# Designing a minibinder against the integrase regulator RinA

The target is the integrase regulator RinA from Carnobacteriaceae, possibly a single domain of it.

Target sequence: MDKFTKQFIEKQLMDYPKMDEYIMHRRLELKYPIGQEDENIGGSSSGNISNPTERTVMTIHSDKRLTQLEKTKDAIEKVLDTLDTNAYALVELRYWTKPQTRTWVGVAKEIGYSERQCYNVRDLIIENIGKELGMA

Starting minibinder: MELSPRERRRRAALRRLREKLARLMKIARAVAREFEDAERKNAARPGDPDGSPRRRRRAEFVHRRLIHLLARIRRAIELIQILEALQ

The predicted pose of the binder on its target:
Amino acid sequence: MDKFTKQFIEKQLMDYPKMDEYIMHRRLELKYPIGQEDENIGGSSSGNISNPTERTVMTIHSDKRLTQLEKTKDAIEKVLDTLDTNAYALVELRYWTKPQTRTWVGVAKEIGYSERQCYNVRDLIIENIGKELGMA
Amino acid sequence: MELSPRERRRRAALRRLREKLARLMKIARAVAREFEDAERKNAARPGDPDGSPRRRRRAEFVHRRLIHLLARIRRAIELIQILEALQ
Repeated sequence: MDKFTKQFIEKQLMDYPKMDEYIMHRRLELKYPIGQEDENIGGSSSGNISNPTERTVMTIHSDKRLTQLEKTKDAIEKVLDTLDTNAYALVELRYWTKPQTRTWVGVAKEIGYSERQCYNVRDLIIENIGKELGMA
Repeated sequence: MELSPRERRRRAALRRLREKLARLMKIARAVAREFEDAERKNAARPGDPDGSPRRRRRAEFVHRRLIHLLARIRRAIELIQILEALQ
């Protein structure tokens, strides 16, 4: 796995808590997509505030981004759900704890690993997420 | 007889969410047992004045993981309820 791919996956891990919030909000909006299908079938509308074609394009773009974000979130969660307690704590301490000044020395001390163990566990987690995403 | 595209999407989403909920419940039960074990090990050594910072930290790690899992479960239930109401 190349360096660029590893950095990308680490950024997704870092952003994971915000992914969950965003997806939750989009899922709650599902009650409203029902009307959009009827507008598409009509083919024309009196474009008062919104244009049916523009609304359709915005819906398609939102679905694509949501679908990709859900795939990324699901891949991360599948790997997280396989981790033992120490490996899960490693992810939490390194990527999700504020302030983000915690060094790998500090993470290792907190969970009772050597620094080498931390790097090995981190690399395995990143590799497994990459496999779930079809990047490795 | 035939389902609308909207109804097919609703049913597919419900199937995915129900499957996810079942998996989350299984994992949450396992993590909850792990938390109970960690709490039991902390209680079994009351005479240790240093305590075991590692045992205490382990219990804290497992507890935070359980809270996260329960939040994921709650969200899945909420989405299922929303989709069921759209019928």

All structures and effects here come from computational prediction, not measurement, and real binding may differ.

## Variant 1

R58K and R65S, both in the binder's second helix, are predicted to be severely deleterious. In the template (the best design so far, initially the starting one), R58 rests on the target's T85, while R65 lies against target Y88 and hydrogen-bonds to the backbone of target L80 and L83. Serine is probably too short to reach that backbone, but the variant cannot be reliably placed on the target, so its contacts are unknown.

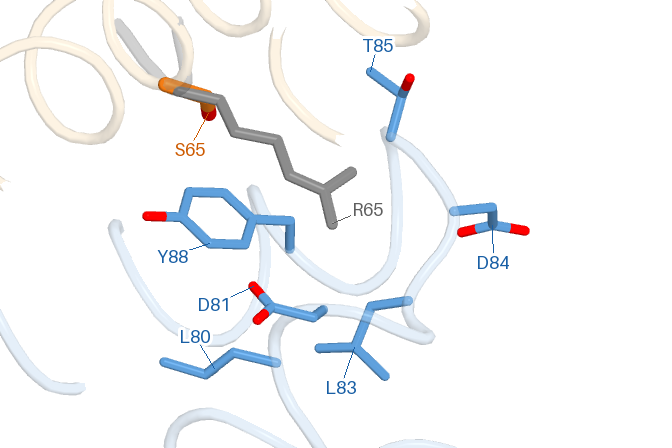
R65S laid onto the template's pose near target L80, L83 and Y88, with the old side chain gray, the new one orange and target residues blue. In every panel, a dashed line is a polar contact in that particular model; a bond that most other predictions lack is treated as absent in the text.

## Variant 2

R6A and I27V in the first helix, together with R65F, are expected to hurt badly. F65 packs against target T85 and Y88 but cannot donate arginine's hydrogen bonds, and the binder shifts. V27 only grazes target D81, where isoleucine packed, and position 6 makes no steady contact either way.

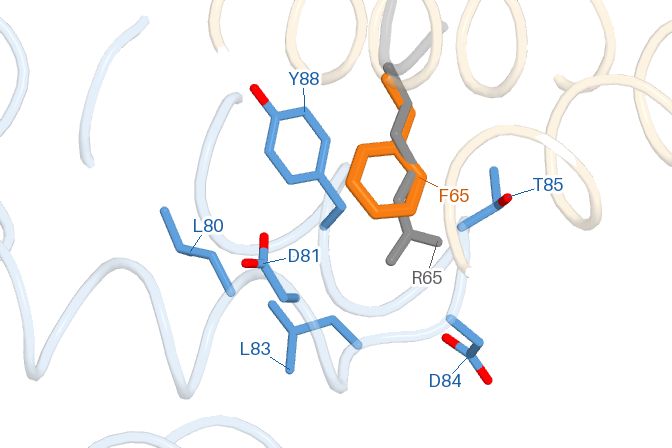
R65F beside target L80, L83, T85 and Y88.

## Variant 3

The combination K20R, R65N and L83F is predicted to be highly damaging, and no dependable pose emerges. In the template, binder K20 forms a salt bridge with target E77, and binder L83 has no stable partner. Since arginine preserves the charge at 20, suspicion falls on the short asparagine at 65.

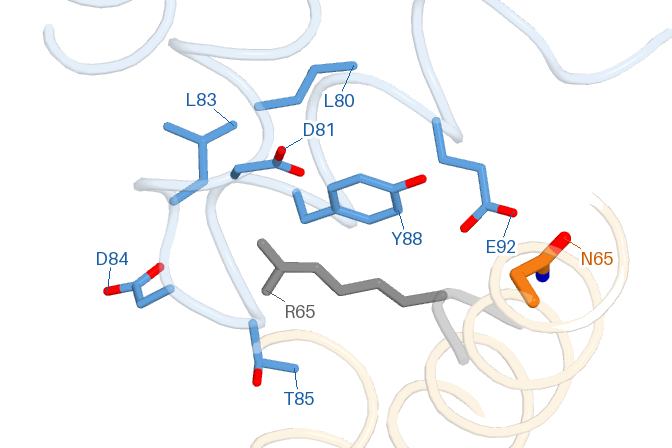
R65N on the template's pose, near target L80, L83 and Y88.

## Variant 4

R72E, L79M and L86V, all in the second helix, are predicted to be strongly deleterious, leaving the binder's placement uncertain. R72 bridges two target acids, E77 and D81, which would likely repel a glutamate. The leucines' packing on target R27 and K31 may also suffer.

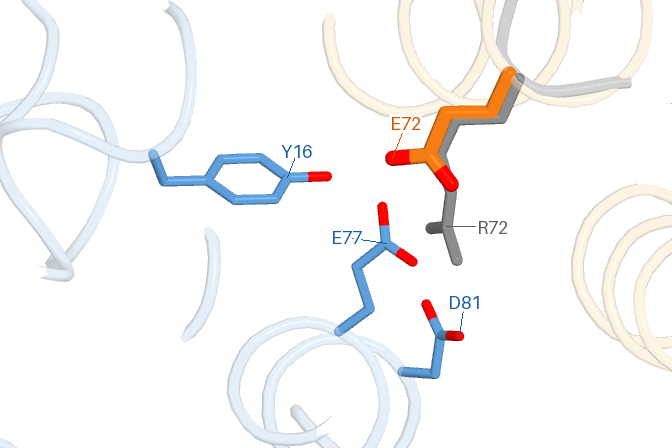
R72E on the template's pose, with target Y16, E77 and D81.

## Variant 5

Together, R6Y, R57M and R65S are expected to hurt greatly. Binder R6 has no contact to lose, but methionine cannot reproduce the hydrogen bond from R57 to the backbone of target E110, and R65 is again shortened. Without a trustworthy pose, these effects cannot be separated.

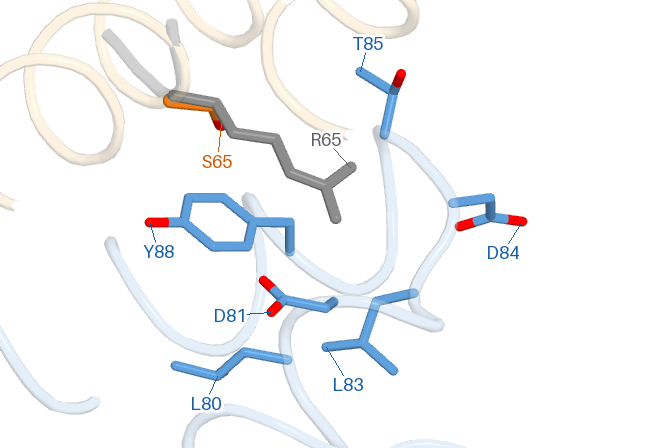
R65S superimposed on the template's pose, near target L80, L83 and Y88.

## Variant 6

The first-helix mutations R9I and M25R are predicted to be neutral, so the template stays. Unlike the arginine it replaces, I9 packs on target H61, while position 25 remains unengaged. Binder H68 loses its hydrogen bond to target Y88, perhaps offsetting the gain.

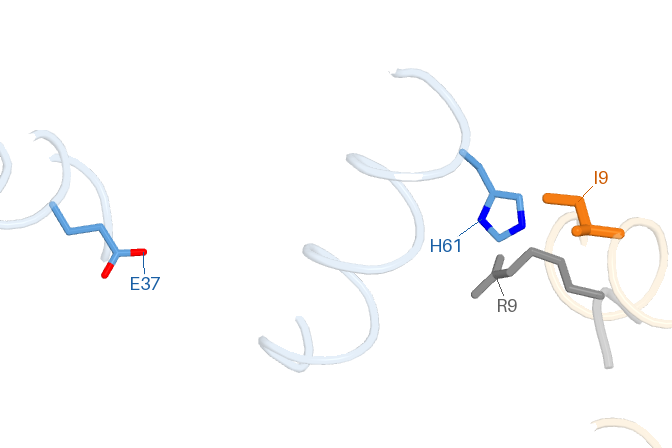
R9I with target E37 and H61.

## Variant 7

R16D, R57Y and R65Y are predicted to be very damaging. Y65 hydrogen-bonds to the backbone of target L83 and packs on target T85 and Y88, but misses the backbone of L80. Tyrosine thus seems an incomplete substitute for arginine, whose guanidinium group can serve several acceptors at once. Y57 only brushes target E110, and position 16 has no steady partner. A new hydrogen bond from binder R58 to target N86 does not rescue the variant.

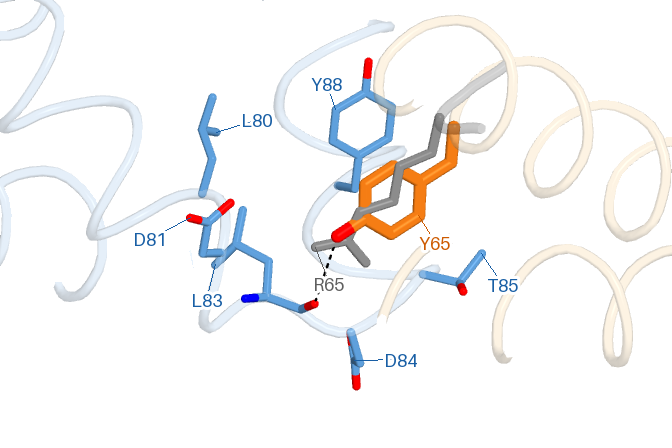
R65Y among target L80, L83, T85 and Y88.

## Variant 8

V62A, L69M and R75Q in the second helix are predicted to be tolerated but bring no gain, and are not kept. A62 loses most of valine's contact with target T85, and M69 skims target D81 as leucine did. Q75 still packs on target M24 but gives up the salt bridge to target D20, suggesting that this ion pair is dispensable.

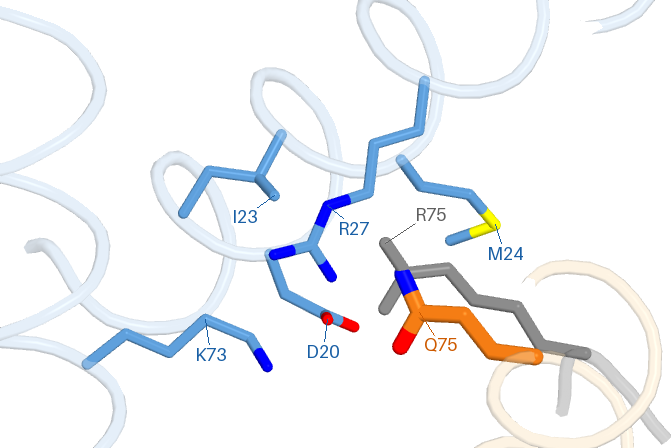
R75Q near target D20, M24 and R27.

## Variant 9

R58H, V62S and R65L are expected to hurt severely, and the model finds no convincing pose. Both R58 and V62 normally lean on target T85. Leucine at 65 could offer packing, but its side chain has no donors for the target's backbone.

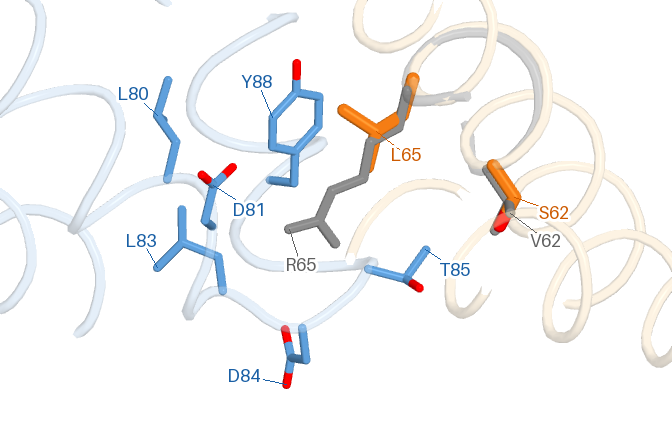
R65L and V62S on the template's pose, near target L83, T85 and Y88.

## Variant 10

The pair R64L and R65N is predicted to be strongly deleterious, with no reliable placement. Leucine cannot maintain the salt bridge from R64 to target E92, and asparagine lacks the reach of R65, so two neighboring polar anchors are probably lost together.

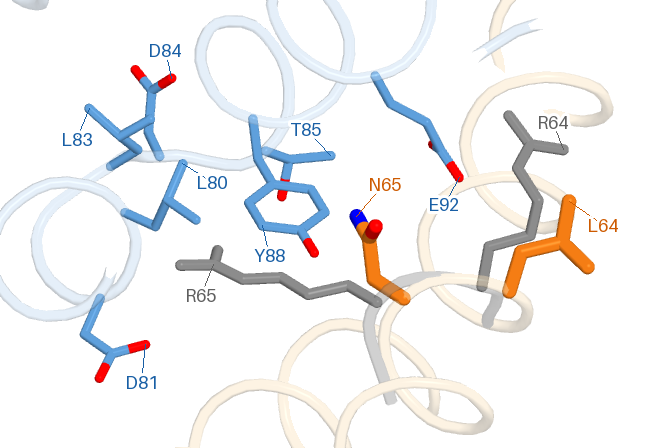
R65N and R64L on the template's pose, near target L83, Y88 and E92.

## Variant 11

R6F, R9L and R23Q, all in the first helix, are predicted to be beneficial, and this variant becomes the template. None of the three arginines had a steady target contact. Now F6 packs on target E54 and V57, and L9 on target M58 and H61, while Q23 stays uninvolved. Covering this partly hydrophobic face of a target helix plausibly explains the gain, though no mutation is tested alone.

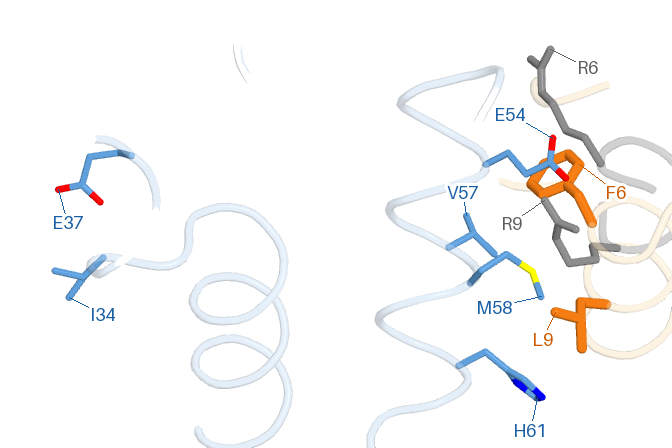
R6F and R9L beside target E54, V57, M58 and H61.

## Variant 12

Q23I, E34L and R64K are predicted to be damaging. At the binder's first-helix position 34, leucine loses glutamate's hydrogen bond to target T85. K64 still packs on target E92 but forms no salt bridge, so retaining the charge does not guarantee retaining the interaction. Position 23 remains out of contact.

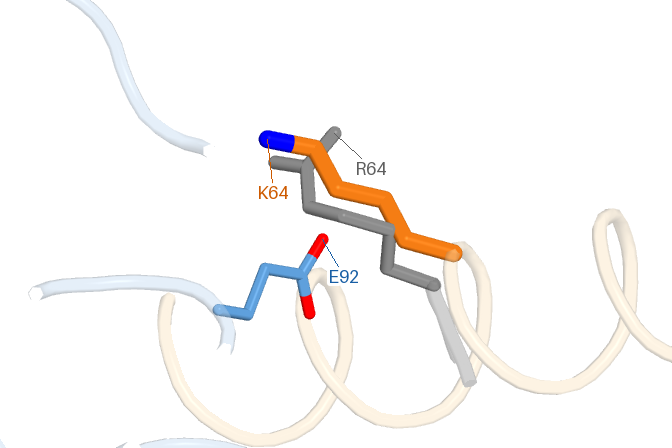
R64K with target E92.

## Variant 13

L24A and R58Q are predicted to be neutral and are not carried forward. Binder L24 only grazed target D81, so alanine sacrifices little. Q58 trades packing on target T85 for a hydrogen bond to target N86, suggesting that this position does not need a positive charge.

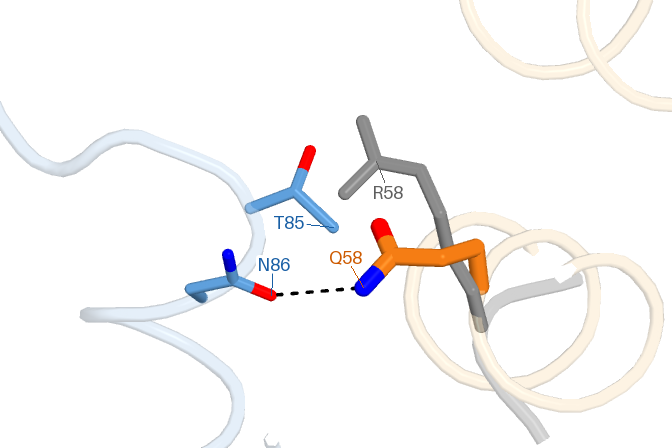
R58Q with target T85 and N86.

## Variant 14

F6K, L9I and R64K are expected to hurt. Neither K6 nor I9 holds a steady contact, so the packing on target E54, V57, M58 and H61 disappears. K64 also loses the salt bridge to target E92. Isoleucine at 9 did reach H61 in variant 6, so its contact seems to depend on context.

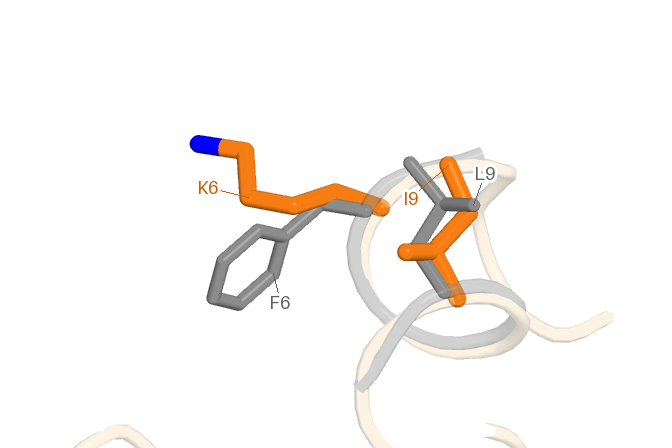
F6K and L9I, with the old binder laid onto the new pose and no target residue close enough to draw.

## Variant 15

E34Y, V62L and L69Y are predicted to be highly deleterious, and the pose becomes uncertain. In the template, E34 hydrogen-bonds to target T85, while V62 and L69 lightly touch target T85 and D81, respectively. All three replacements are larger, so crowding is a plausible cause.

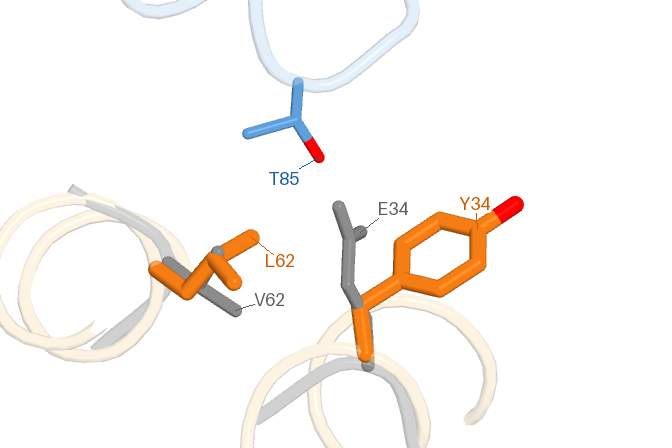
E34Y and V62L on the template's pose, beside target T85.

## Variant 16

L24Y, R57G and R72Q are predicted to be severely damaging. Y24 gains hydrogen bonds to target K73 and E77, but the uncharged Q72 loses the salt bridges to target E77 and D81. G57 abandons target E110, with which R57 forms a salt bridge in this template, and glycine may also weaken the binder's helix. These losses apparently outweigh the new bonds.

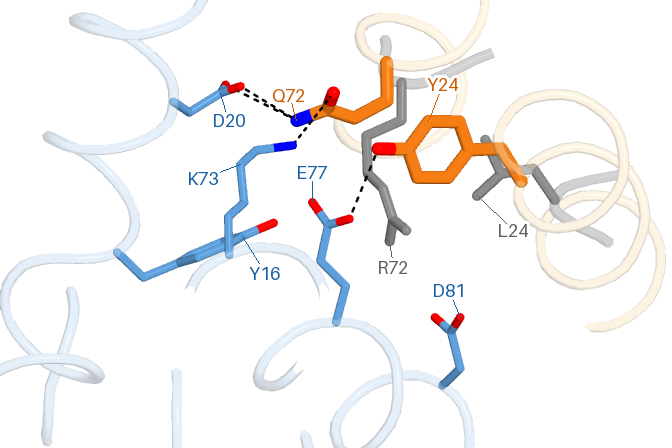
R72Q and L24Y near target K73, E77 and D81.

## Variant 17

R58Q with R65F is expected to hurt greatly, leaving no credible pose. Because R58Q was tolerated on the same template in variant 13, the likely cause is R65F, which removes the donors for the backbone of target L80 and L83.

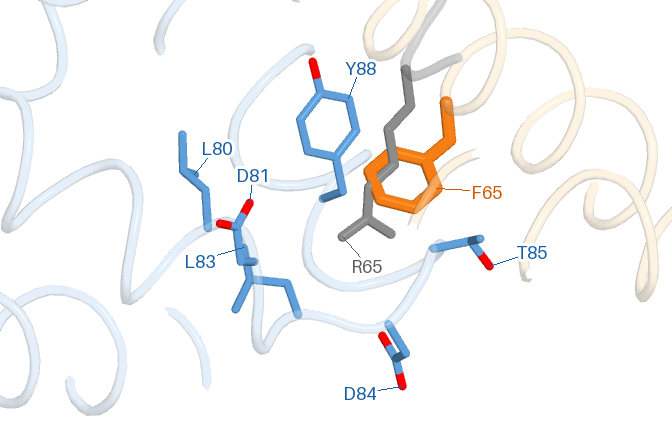
R65F near target L80, L83 and Y88.

## Variant 18

I27V and F61V are predicted to be advantageous, giving a new template. V27 packs on target D81 as isoleucine did. In the second helix, V61 keeps phenylalanine's contact with target A89 but not with L93. Binder H68 gains packing on target Y16, while R64 loses its packing on target E92. Smaller side chains may let the helices settle better, but the contacts do not clearly explain the gain.

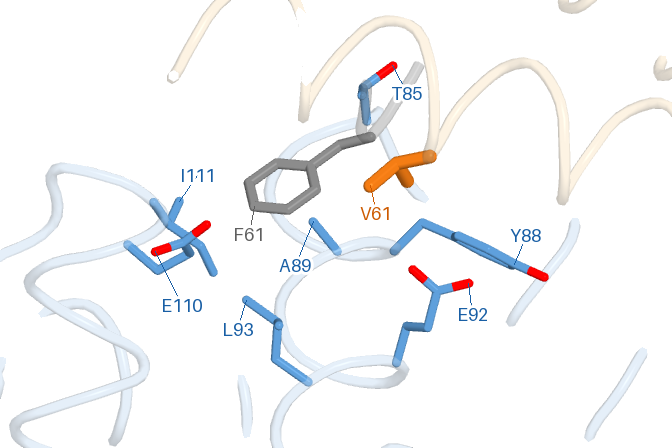
F61V among target A89, E92, L93 and E110.

## Variant 19

M1G, R57F and H63E are predicted to be neutral, leaving the template unchanged. F57 exchanges the salt bridge with target E110 for broader packing on target A89, L93 and E110, apparently an even trade. Binder R75 also gains a salt bridge to target D20, while V62 loses its packing on target T85. Positions 1 and 63 have no steady contacts before or after.

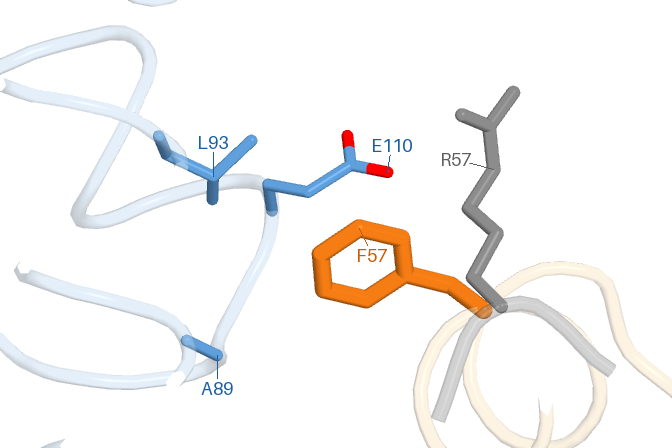
R57F with target A89, L93 and E110.

## The final design and what RinA wants

The best design is variant 18, which carries R6F, R9L, R23Q, I27V and F61V. It is predicted to improve on the start, and its interface is modelled with confidence.

Final sequence: MELSPFERLRRAALRRLREKLAQLMKVARAVAREFEDAERKNAARPGDPDGSPRRRRRAEVVHRRLIHLLARIRRAIELIQILEALQ

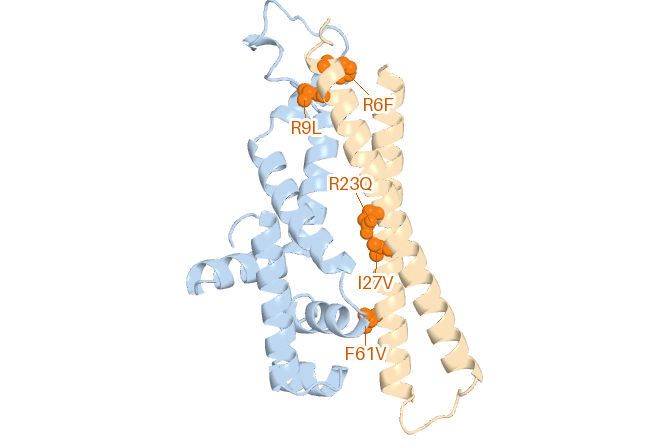
The final complex, with the target pale blue, the binder pale orange and side chains that differ from the start as orange spheres.

The predictions favor a core of arginines on the binder's second helix. R65 hydrogen-bonds to the backbone of target L80 and L83 and packs on Y88, and every variant replacing it fares far worse. R72 pairs with target E77 and D81, and R64 with target E92, where lysine fails to keep the salt bridge. On the first helix, E34 supplies a hydrogen bond to target T85. These positions were only changed alongside others, so their importance is inferred from recurring patterns.

Beyond that core, the predictions favor hydrophobic side chains at binder positions 6 and 9, with phenylalanine and leucine covering target E54, V57, M58 and H61. Compact valines suit positions 27 and 61, against target D81 and A89. There is more freedom elsewhere: tolerated variants carry phenylalanine at 57, glutamine at 58 or 75, and alanine at 62.

The changes to avoid, by these predictions, are replacing R65, neutralizing or reversing the charge at 72, substituting R64 or E34, giving up the packing at 6 and 9, and enlarging 34, 62 and 69 together.